# A minibinder against a phage terminase small subunit

The starting design is a 72-residue helical minibinder that lies against helices of its target, a P27 family phage terminase small subunit from Vibrionaceae.

Target: MSQITLSVLLSEKEYKKFLYFKDIIELERELHPTDFDCLAMMITQMSIYEDARKSIQNDGAIIYSTSKYGQQIPKANPSNEVASKANTAIKGYLEQLLLTPKAKAAINKAMSEKPEEEEDPLTIALKQRASRKLN

Starting binder: SEEEELERESRYYDRMQRELEKENKLPEGIAEFFRERVERASLKTKKEWYPLLKDFFEDLKEEIEEEKKENQ

Predicted starting complex, target first:
């Protein structure tokens, strides 16, 4: 029985979500062990996002302190920034998960030279799947 | 018909997704990902997607109900 090895510790609920997302993403591309840590990091960001949003719902997006003169001084709830950064990180991880290893190598090569005949690897993989029994 | 069934499922998942977003179970990036992929998916791919999404969304809904019990 093969096991998924992660460098990131996930709670029981987080690991269940990891498995759901793994199955969902694998409808579009094959995931490799190097992708599993990326997916696990995304799952941890979902938990961080949830916690930050609950803090905003409980305390409000604007929180107040009282000045020494009795005035209410507004400031942004710090959880606004936490939620925003978590959501940005999630989008970044999703973009990485949709890239194949071939696409990652092509991007690295483009940083040093222009890749020959390389297109969006997802587009290439879909065209090749249509002509092969990879399904 | 199969098309009518898929359209009912699409509306069900749109409603469920909005509910889960409201409960903070689906960050905006995840919700956008699901909407983009489901909207552009072929008929065959939608048939594979919907069962997985159903299981996932139902588990998230169970989390919400468990949290409500703990807060009471």
């Amino acid at each position: 029985m093969s096991q998924i090895t992660l460098s990131v510790l996930l709670s029981e609920k987080e690991y269940k979500k990891f498995l759901y997302f793994k199955d969902i993403i694998e409808l579009e591309r094959e995931l490799h062990p190097t992708d599993f840590d990326c997916l696990a990091m995304m799952i941890t960001q979902m938990s961080i996002y949830e916690d930050a949003r609950k803090s905003i719902q409980n305390d409000g997006a604007i929180i107040y302190s009282t000045s020494k003169y009795g005035q209410q001084i507004p400031k942004a709830n710090p959880s606004n920034e936490v939620a925003s950064k978590a959501n940005t990180a999630i989008k970044g991880y999703l973009e990485q998960l949709l890239l194949t290893p071939k696409a990652k190598a092509a991007i690295n090569k483009a940083m040093s030279e222009k890749p020959e005949e390389e297109e969006d690897p997802l587009t290439i993989a879909l065209k090749q799947r249509a002509s092969r029994k990879l399904n | 018909s199969e098309e009518e069934e898929l359209e009912r499922e699409s509306r069900y998942y749109d409603r469920m997704q909005r509910e889960l977003e409201k409960e903070n179970k689906l960050p905006e990036g995840i919700a956008e990902f699901f909407r983009e992929r489901v909207e552009r998916a072929s008929l065959k791919t939608k048939k594979e997607w919907y069962p997985l999404l159903k299981d996932f969304f139902e588990d998230l809904k169970e989390e919400i109900e468990e949290e409500k019990k703990e807060n009471q």

The binder's helix 2 and the loop before it cover a largely hydrophobic target patch including F21, M46 and I90. Helix 3 runs along target Y20, I24 and L27, with acidic side chains reaching nearby lysines.

All structures and binding effects here are computed, not measured in a laboratory. Each step mutates the incumbent, the best binder so far, and is judged against it.

## The loop and helix 2

Problem 1. What happens to predicted affinity when E28->P enters the binder?

Solution. It rises. At the start of helix 2, binder E28 makes a backbone hydrogen bond to target N87; proline instead rests against target Y49 and N87. Binder E32 loses its salt bridge to target K91, but the new packing, and perhaps a stiffer helix start, seem to outweigh that. This becomes the incumbent.

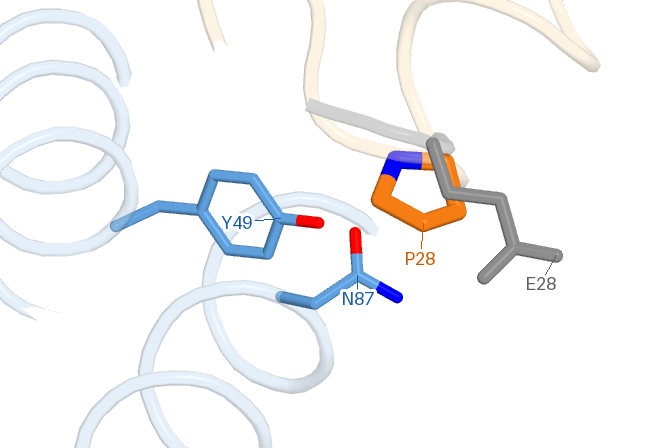
E28->P beside target Y49 and N87, with the old side chain gray, the new one orange and target residues blue. Dashes in these pictures mark polar contacts in a single prediction; the text goes by what most predictions agree on, which may be fewer bonds.

Problem 2. Is G29->A harmful or helpful in the model?

Solution. Neither, apparently. Alanine keeps the backbone hydrogen bond to target N87, and its methyl reaches target I90 and K91. Binder I30 gains target L94, while binder W49 loses target E28. The incumbent stays.

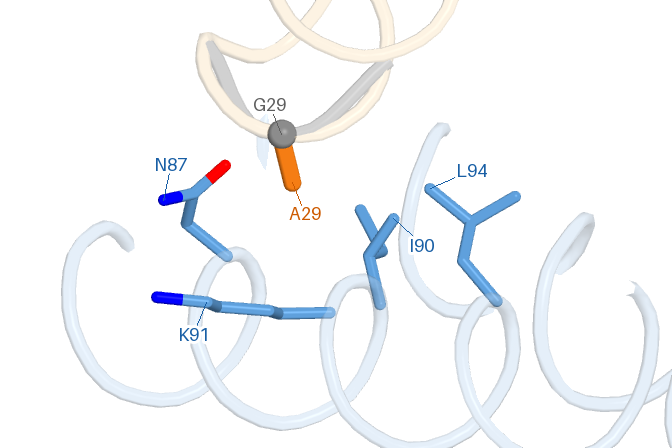
G29->A with target N87, I90, K91 and L94.

Problem 3. Should we worry that N24->G with V38->I might wreck binding?

Solution. No, predicted binding seems unchanged. Glycine gives up the loop asparagine's hydrogen bonds to target R53 and Q57, but the backbone of binder E21 and K22 now bonds to R53, perhaps compensating. Binder position 38 has no lasting target contact either way. Neither mutation is kept.

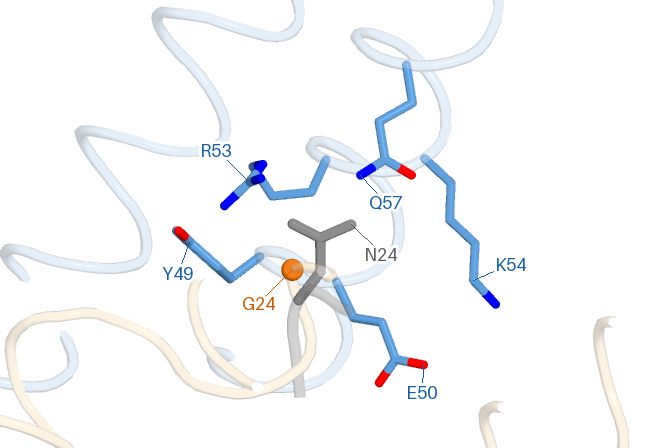
N24->G with target Y49, E50, R53, K54 and Q57.

## Helix 3 and the flanking contacts

Problem 4. In the model, does E63->S tighten or loosen the complex?

Solution. It loosens it greatly, leaving no reliable placement for the binder. In helix 3, E63 forms a salt bridge with target K17, despite lying near the like-charged target E50. Short, neutral serine cannot replace that bridge, the likely reason it fails.

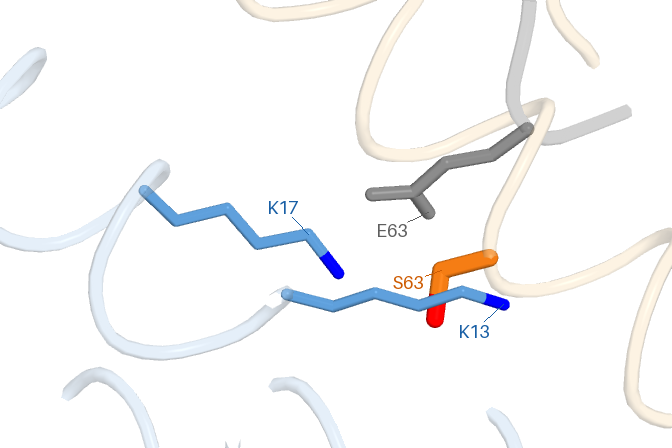
E63->S laid onto the earlier design's pose, with target K13 and K17.

Problem 5. Is predicted binding enhanced by F34->Y with E63->Q?

Solution. No, it is sharply diminished. Tyrosine retains phenylalanine's packing against target F21 and I24, whereas glutamine only grazes target K13 and K17. Given step 4, the missing charge is the likelier cause, though the tyrosine hydroxyl may contribute. The pair is discarded.

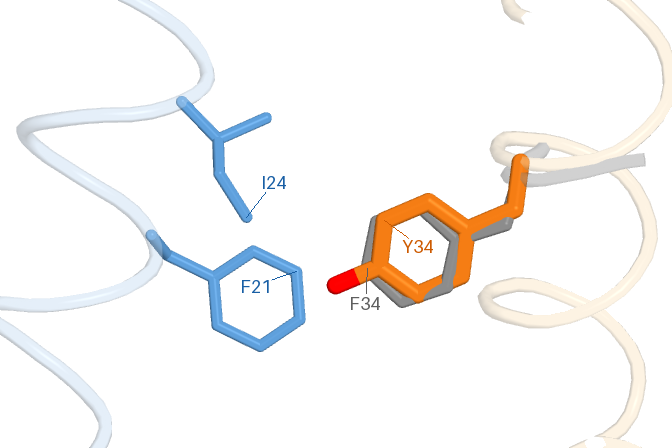
F34->Y with target F21 and I24.

Problem 6. Is P27->W with R37->Y predicted to strengthen or weaken binding?

Solution. To weaken it severely, with no dependable pose. In the incumbent, loop residue P27 nestles against target M46, Y49 and I90, and binder R37 forms a salt bridge with target E28. Tryptophan may be too bulky, and tyrosine lacks the charge; either could explain the rejection.

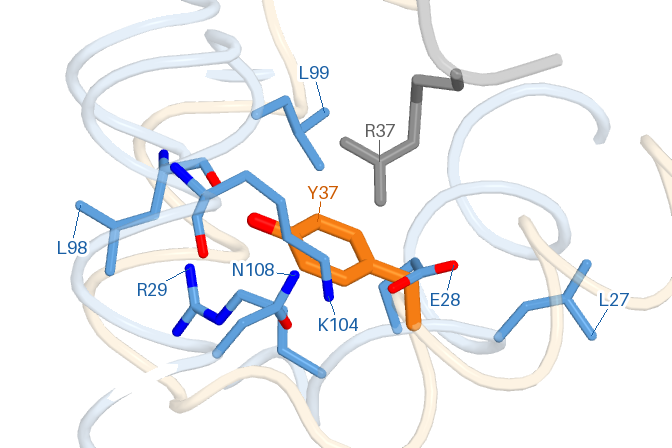
R37->Y laid onto the earlier design's pose, with target L27, E28, R29, L98, L99, K104 and N108.

Problem 7. How does predicted affinity respond to G29->A with D55->S?

Solution. It holds steady. Alanine repeats its contacts from step 2. In helix 3, serine lies against target Y20 as aspartate does and adds a backbone hydrogen bond to it, so charge seems dispensable here. The incumbent stands.

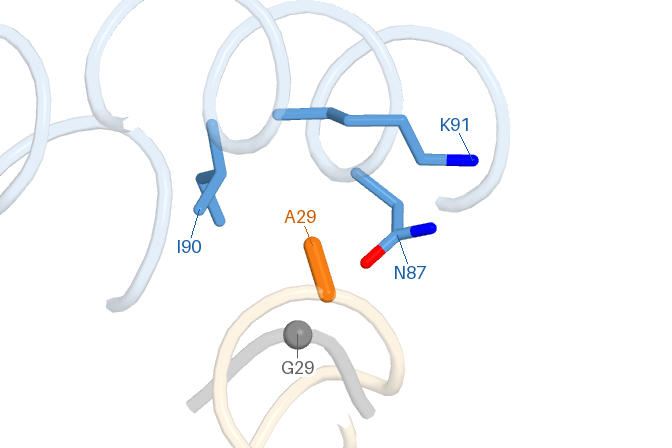
G29->A with target N87, I90 and K91.

Problem 8. Does the model find N24->Y with E67->S harmful or helpful?

Solution. Very harmful, apparently: no trustworthy pose emerges. The mutations remove the asparagine that bonds to target R53 and Q57 and the glutamate that pairs with target K54. Step 3 tolerates losing the asparagine, so tyrosine's bulk or the lost salt bridge is more suspect. Both are dropped.

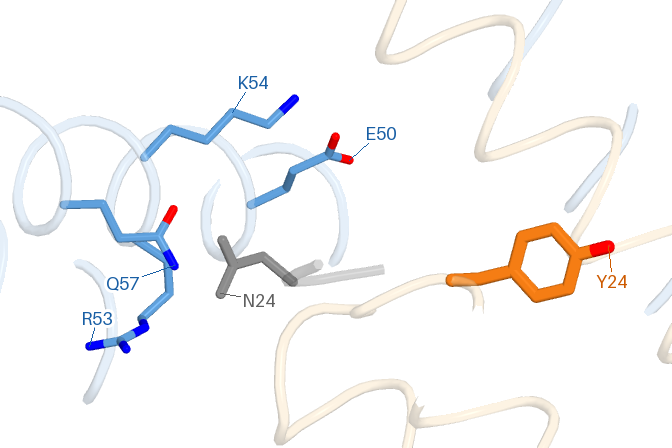
N24->Y laid onto the earlier design's pose, with target E50, R53, K54 and Q57.

## The faces of helices 2 and 3

Problem 9. Is there reason to fear F34->I with D55->F?

Solution. No, modelled binding stays about level. Isoleucine loses the ring's hold on target F21 and I24, but binder F33 picks up F21, possibly covering the gap. F55 leans on target Y20, as aspartate does. Neither is adopted.

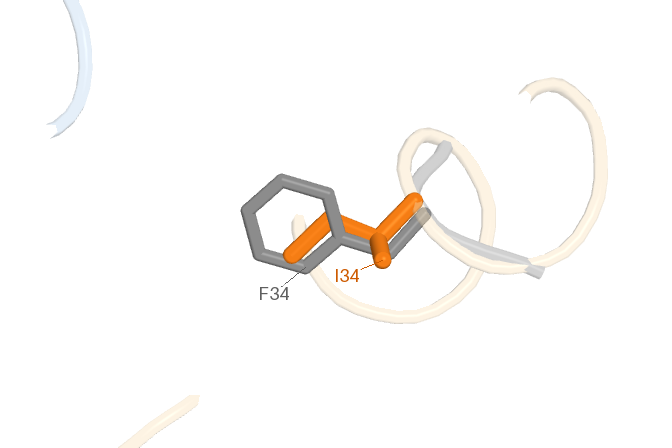
F34->I, with the old binder laid onto the new pose and no target residue close enough to draw.

Problem 10. Does F34->L tighten or loosen the modelled complex?

Solution. Neither. Leucine makes no lasting contact with target F21 or I24, and binder W49 slips off target E28. The aromatic ring evidently contributes less than its contacts suggest. The incumbent remains.

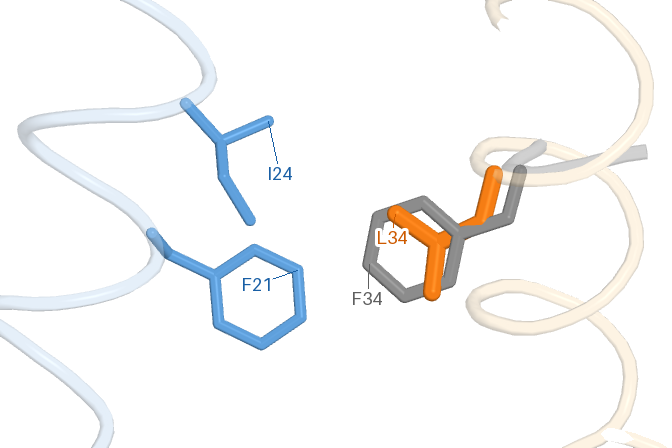
F34->L with target F21 and I24.

Problem 11. Does I64->V enhance predicted binding?

Solution. No, it is essentially unaltered. Neither side chain engages the target from this helix 3 position. Binder K25 nears target K17 while binder E63 leaves target E50, trading one like-charge approach for another. Valine is not kept.

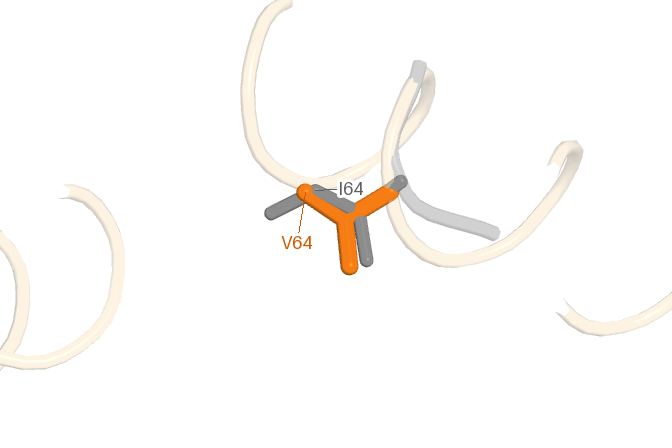
I64->V, with no target residue close enough to draw.

Problem 12. Is L52->F with E67->M expected to strengthen or weaken binding?

Solution. To weaken it greatly. Phenylalanine meets the same target residues as leucine: D23, I24 and L27. Methionine touches target K54 but cannot form the salt bridge, and binder N24 loses target E50. As in step 8, the missing charge is suspect, though the larger ring may share the blame. The pair is rejected.

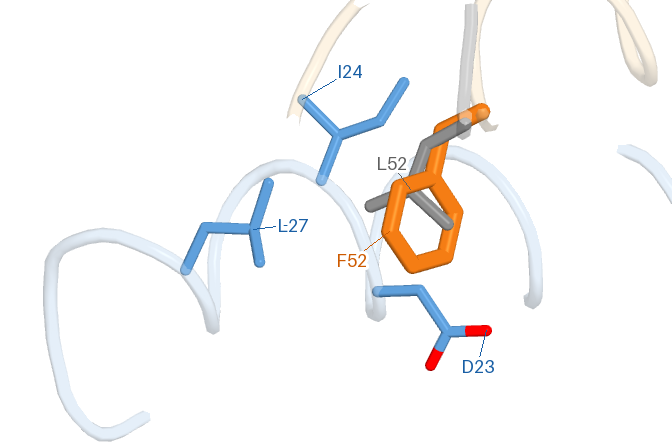
L52->F with target D23, I24 and L27.

## Helix 1 and the loop region

Problem 13. What happens to predicted affinity with Y13->L and G29->A?

Solution. It rises, giving a new incumbent. Alanine again adds packing against target I90 and K91, while binder position 13, in helix 1, has no lasting target contact before or after. Since alanine alone is neutral, leucine or the combination seems responsible, perhaps through the binder's own fold; the contacts do not explain it.

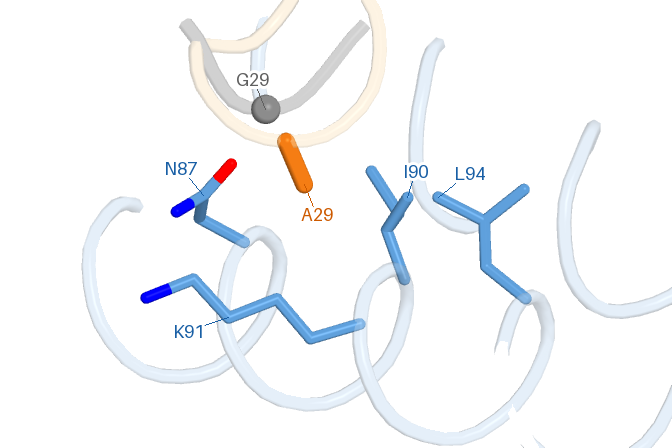
G29->A with target N87, I90, K91 and L94.

Problem 14. Is P28->E with A29->G predicted to be harmful or helpful?

Solution. Harmful, apparently. Glutamate regains its backbone bond to target N87 but forfeits proline's packing on target Y49, and glycine merely brushes target N87, K91 and L94. The result fits step 1, and the incumbent keeps P28 and A29.

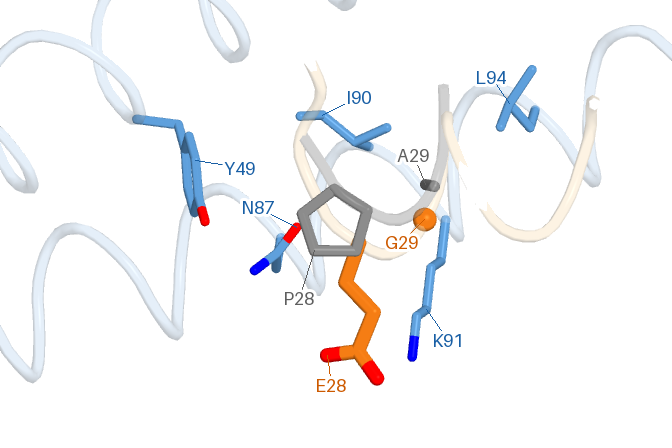
P28->E and A29->G with target Y49, N87, I90, K91 and L94.

Problem 15. Should we worry about P27->Y with D59->R?

Solution. Yes, binding is predicted to worsen drastically, with no credible pose. Tyrosine may crowd proline's site by target M46, Y49 and I90. Binder D59 pairs with target K16 and hydrogen-bonds to target Y20, so arginine would bring like charges together. Either could suffice, and both are discarded.

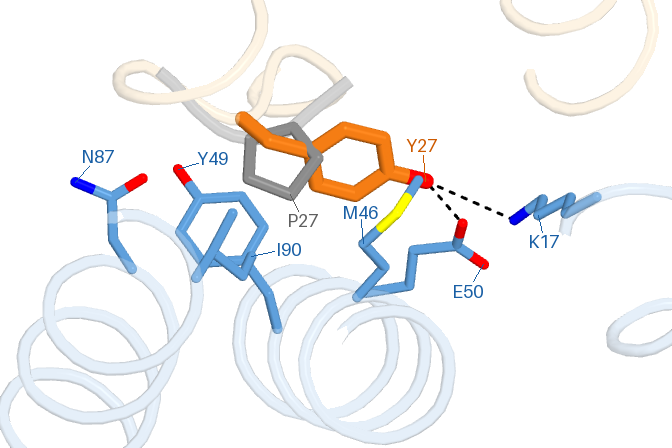
P27->Y laid beside target K17, M46, Y49, E50, N87 and I90.

Problem 16. In the model, does P27->V with L52->M tighten or loosen the complex?

Solution. It loosens it. Valine keeps proline's partners and adds target N87; methionine keeps leucine's. Elsewhere, binder N24 loses its bond to target Q57, and binder F34 and L60 lose target I24 and K17, respectively. The binder may sit less snugly, but neither mutation is isolated. The incumbent holds.

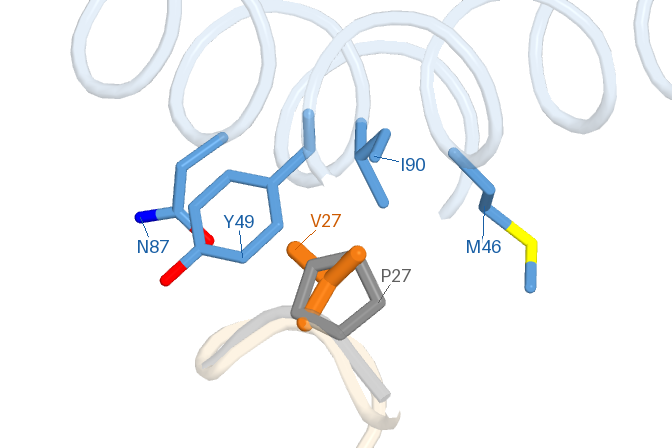
P27->V with target M46, Y49, N87 and I90.

## Where helix 2 leads into helix 3

Problem 17. Is predicted binding enhanced by V38->I?

Solution. No, it is essentially unaltered. As in step 3, this helix 2 position stays clear of the target, so the extra carbon has no evident partner there. Valine stays.

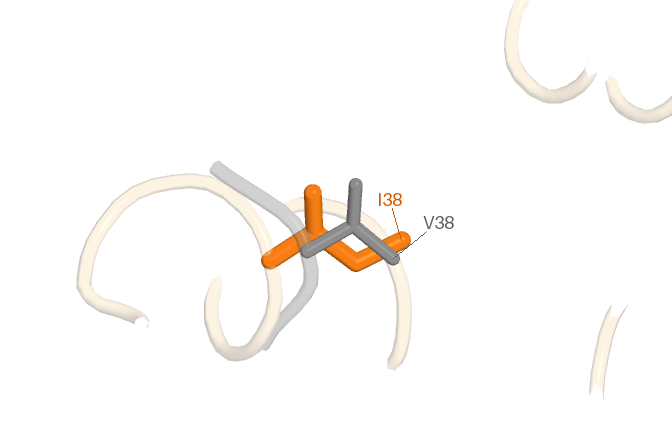
V38->I, with no target residue close enough to draw.

Problem 18. Is R40->L with W49->L predicted to strengthen or weaken binding?

Solution. To strengthen it, and both are kept. Binder position 40 has no lasting target contact either way, and L49 covers target I24 and L27 as tryptophan does. Binder F33 gains target F21, binder D55 gains a backbone bond to target Y20, and binder L60 loses target K17. The smaller side chain may let the helices settle closer, but credit belongs to the pair.

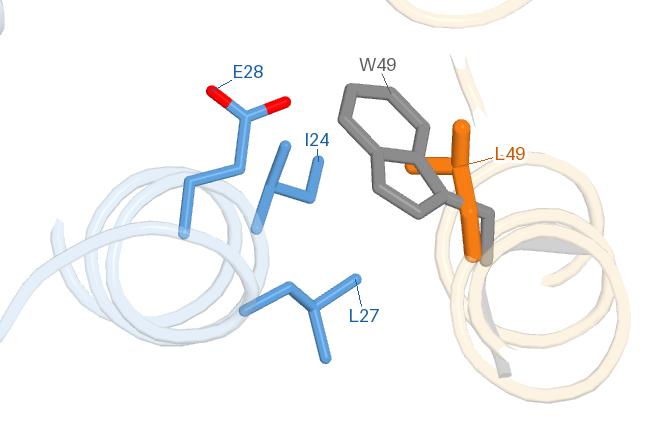
W49->L with target I24, L27 and E28.

## The whole interface

The best design carries Y13->L, E28->P, G29->A, R40->L and W49->L. It has a confidently modelled interface and is predicted to bind far better than the start.

Final binder: SEEEELERESRYLDRMQRELEKENKLPPAIAEFFRERVELASLKTKKELYPLLKDFFEDLKEEIEEEKKENQ

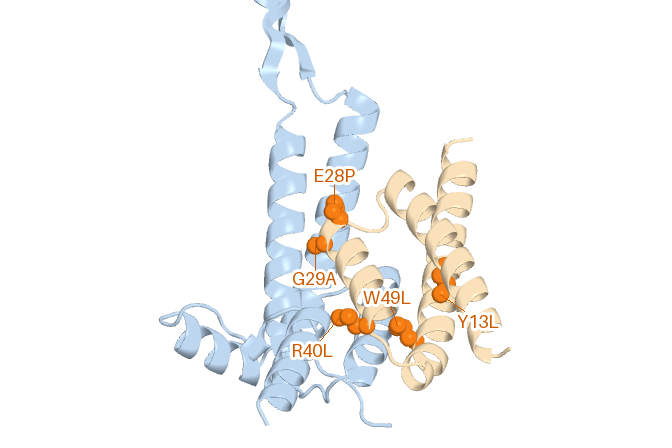
The final complex, with the target pale blue, the binder pale orange and side chains that differ from the start as orange spheres.

The predictions favor compact nonpolar residues against target M46, Y49, N87 and I90: proline at binder positions 27 and 28, followed by alanine, which is neutral alone. Binder I30, F33 and F56 pack around target F21 but are never varied. Leucines at binder 49 and 52 suit target I24 and L27, and leucines at binder 13 and 40 accompany gains without steady target contact.

Along helix 3, the predictions favor acids facing the target's lysines. The evidence is clearest for binder E63 with target K17; binder D59 and E67, like the oppositely charged R37, are supported only by paired mutations. Binder positions 34, 38, 55 and 64 tolerate some substitution. Avoid removing those salt bridges, and be wary of large aromatics at binder 24, 27 and 52, each seen only in pairs predicted to bind far worse.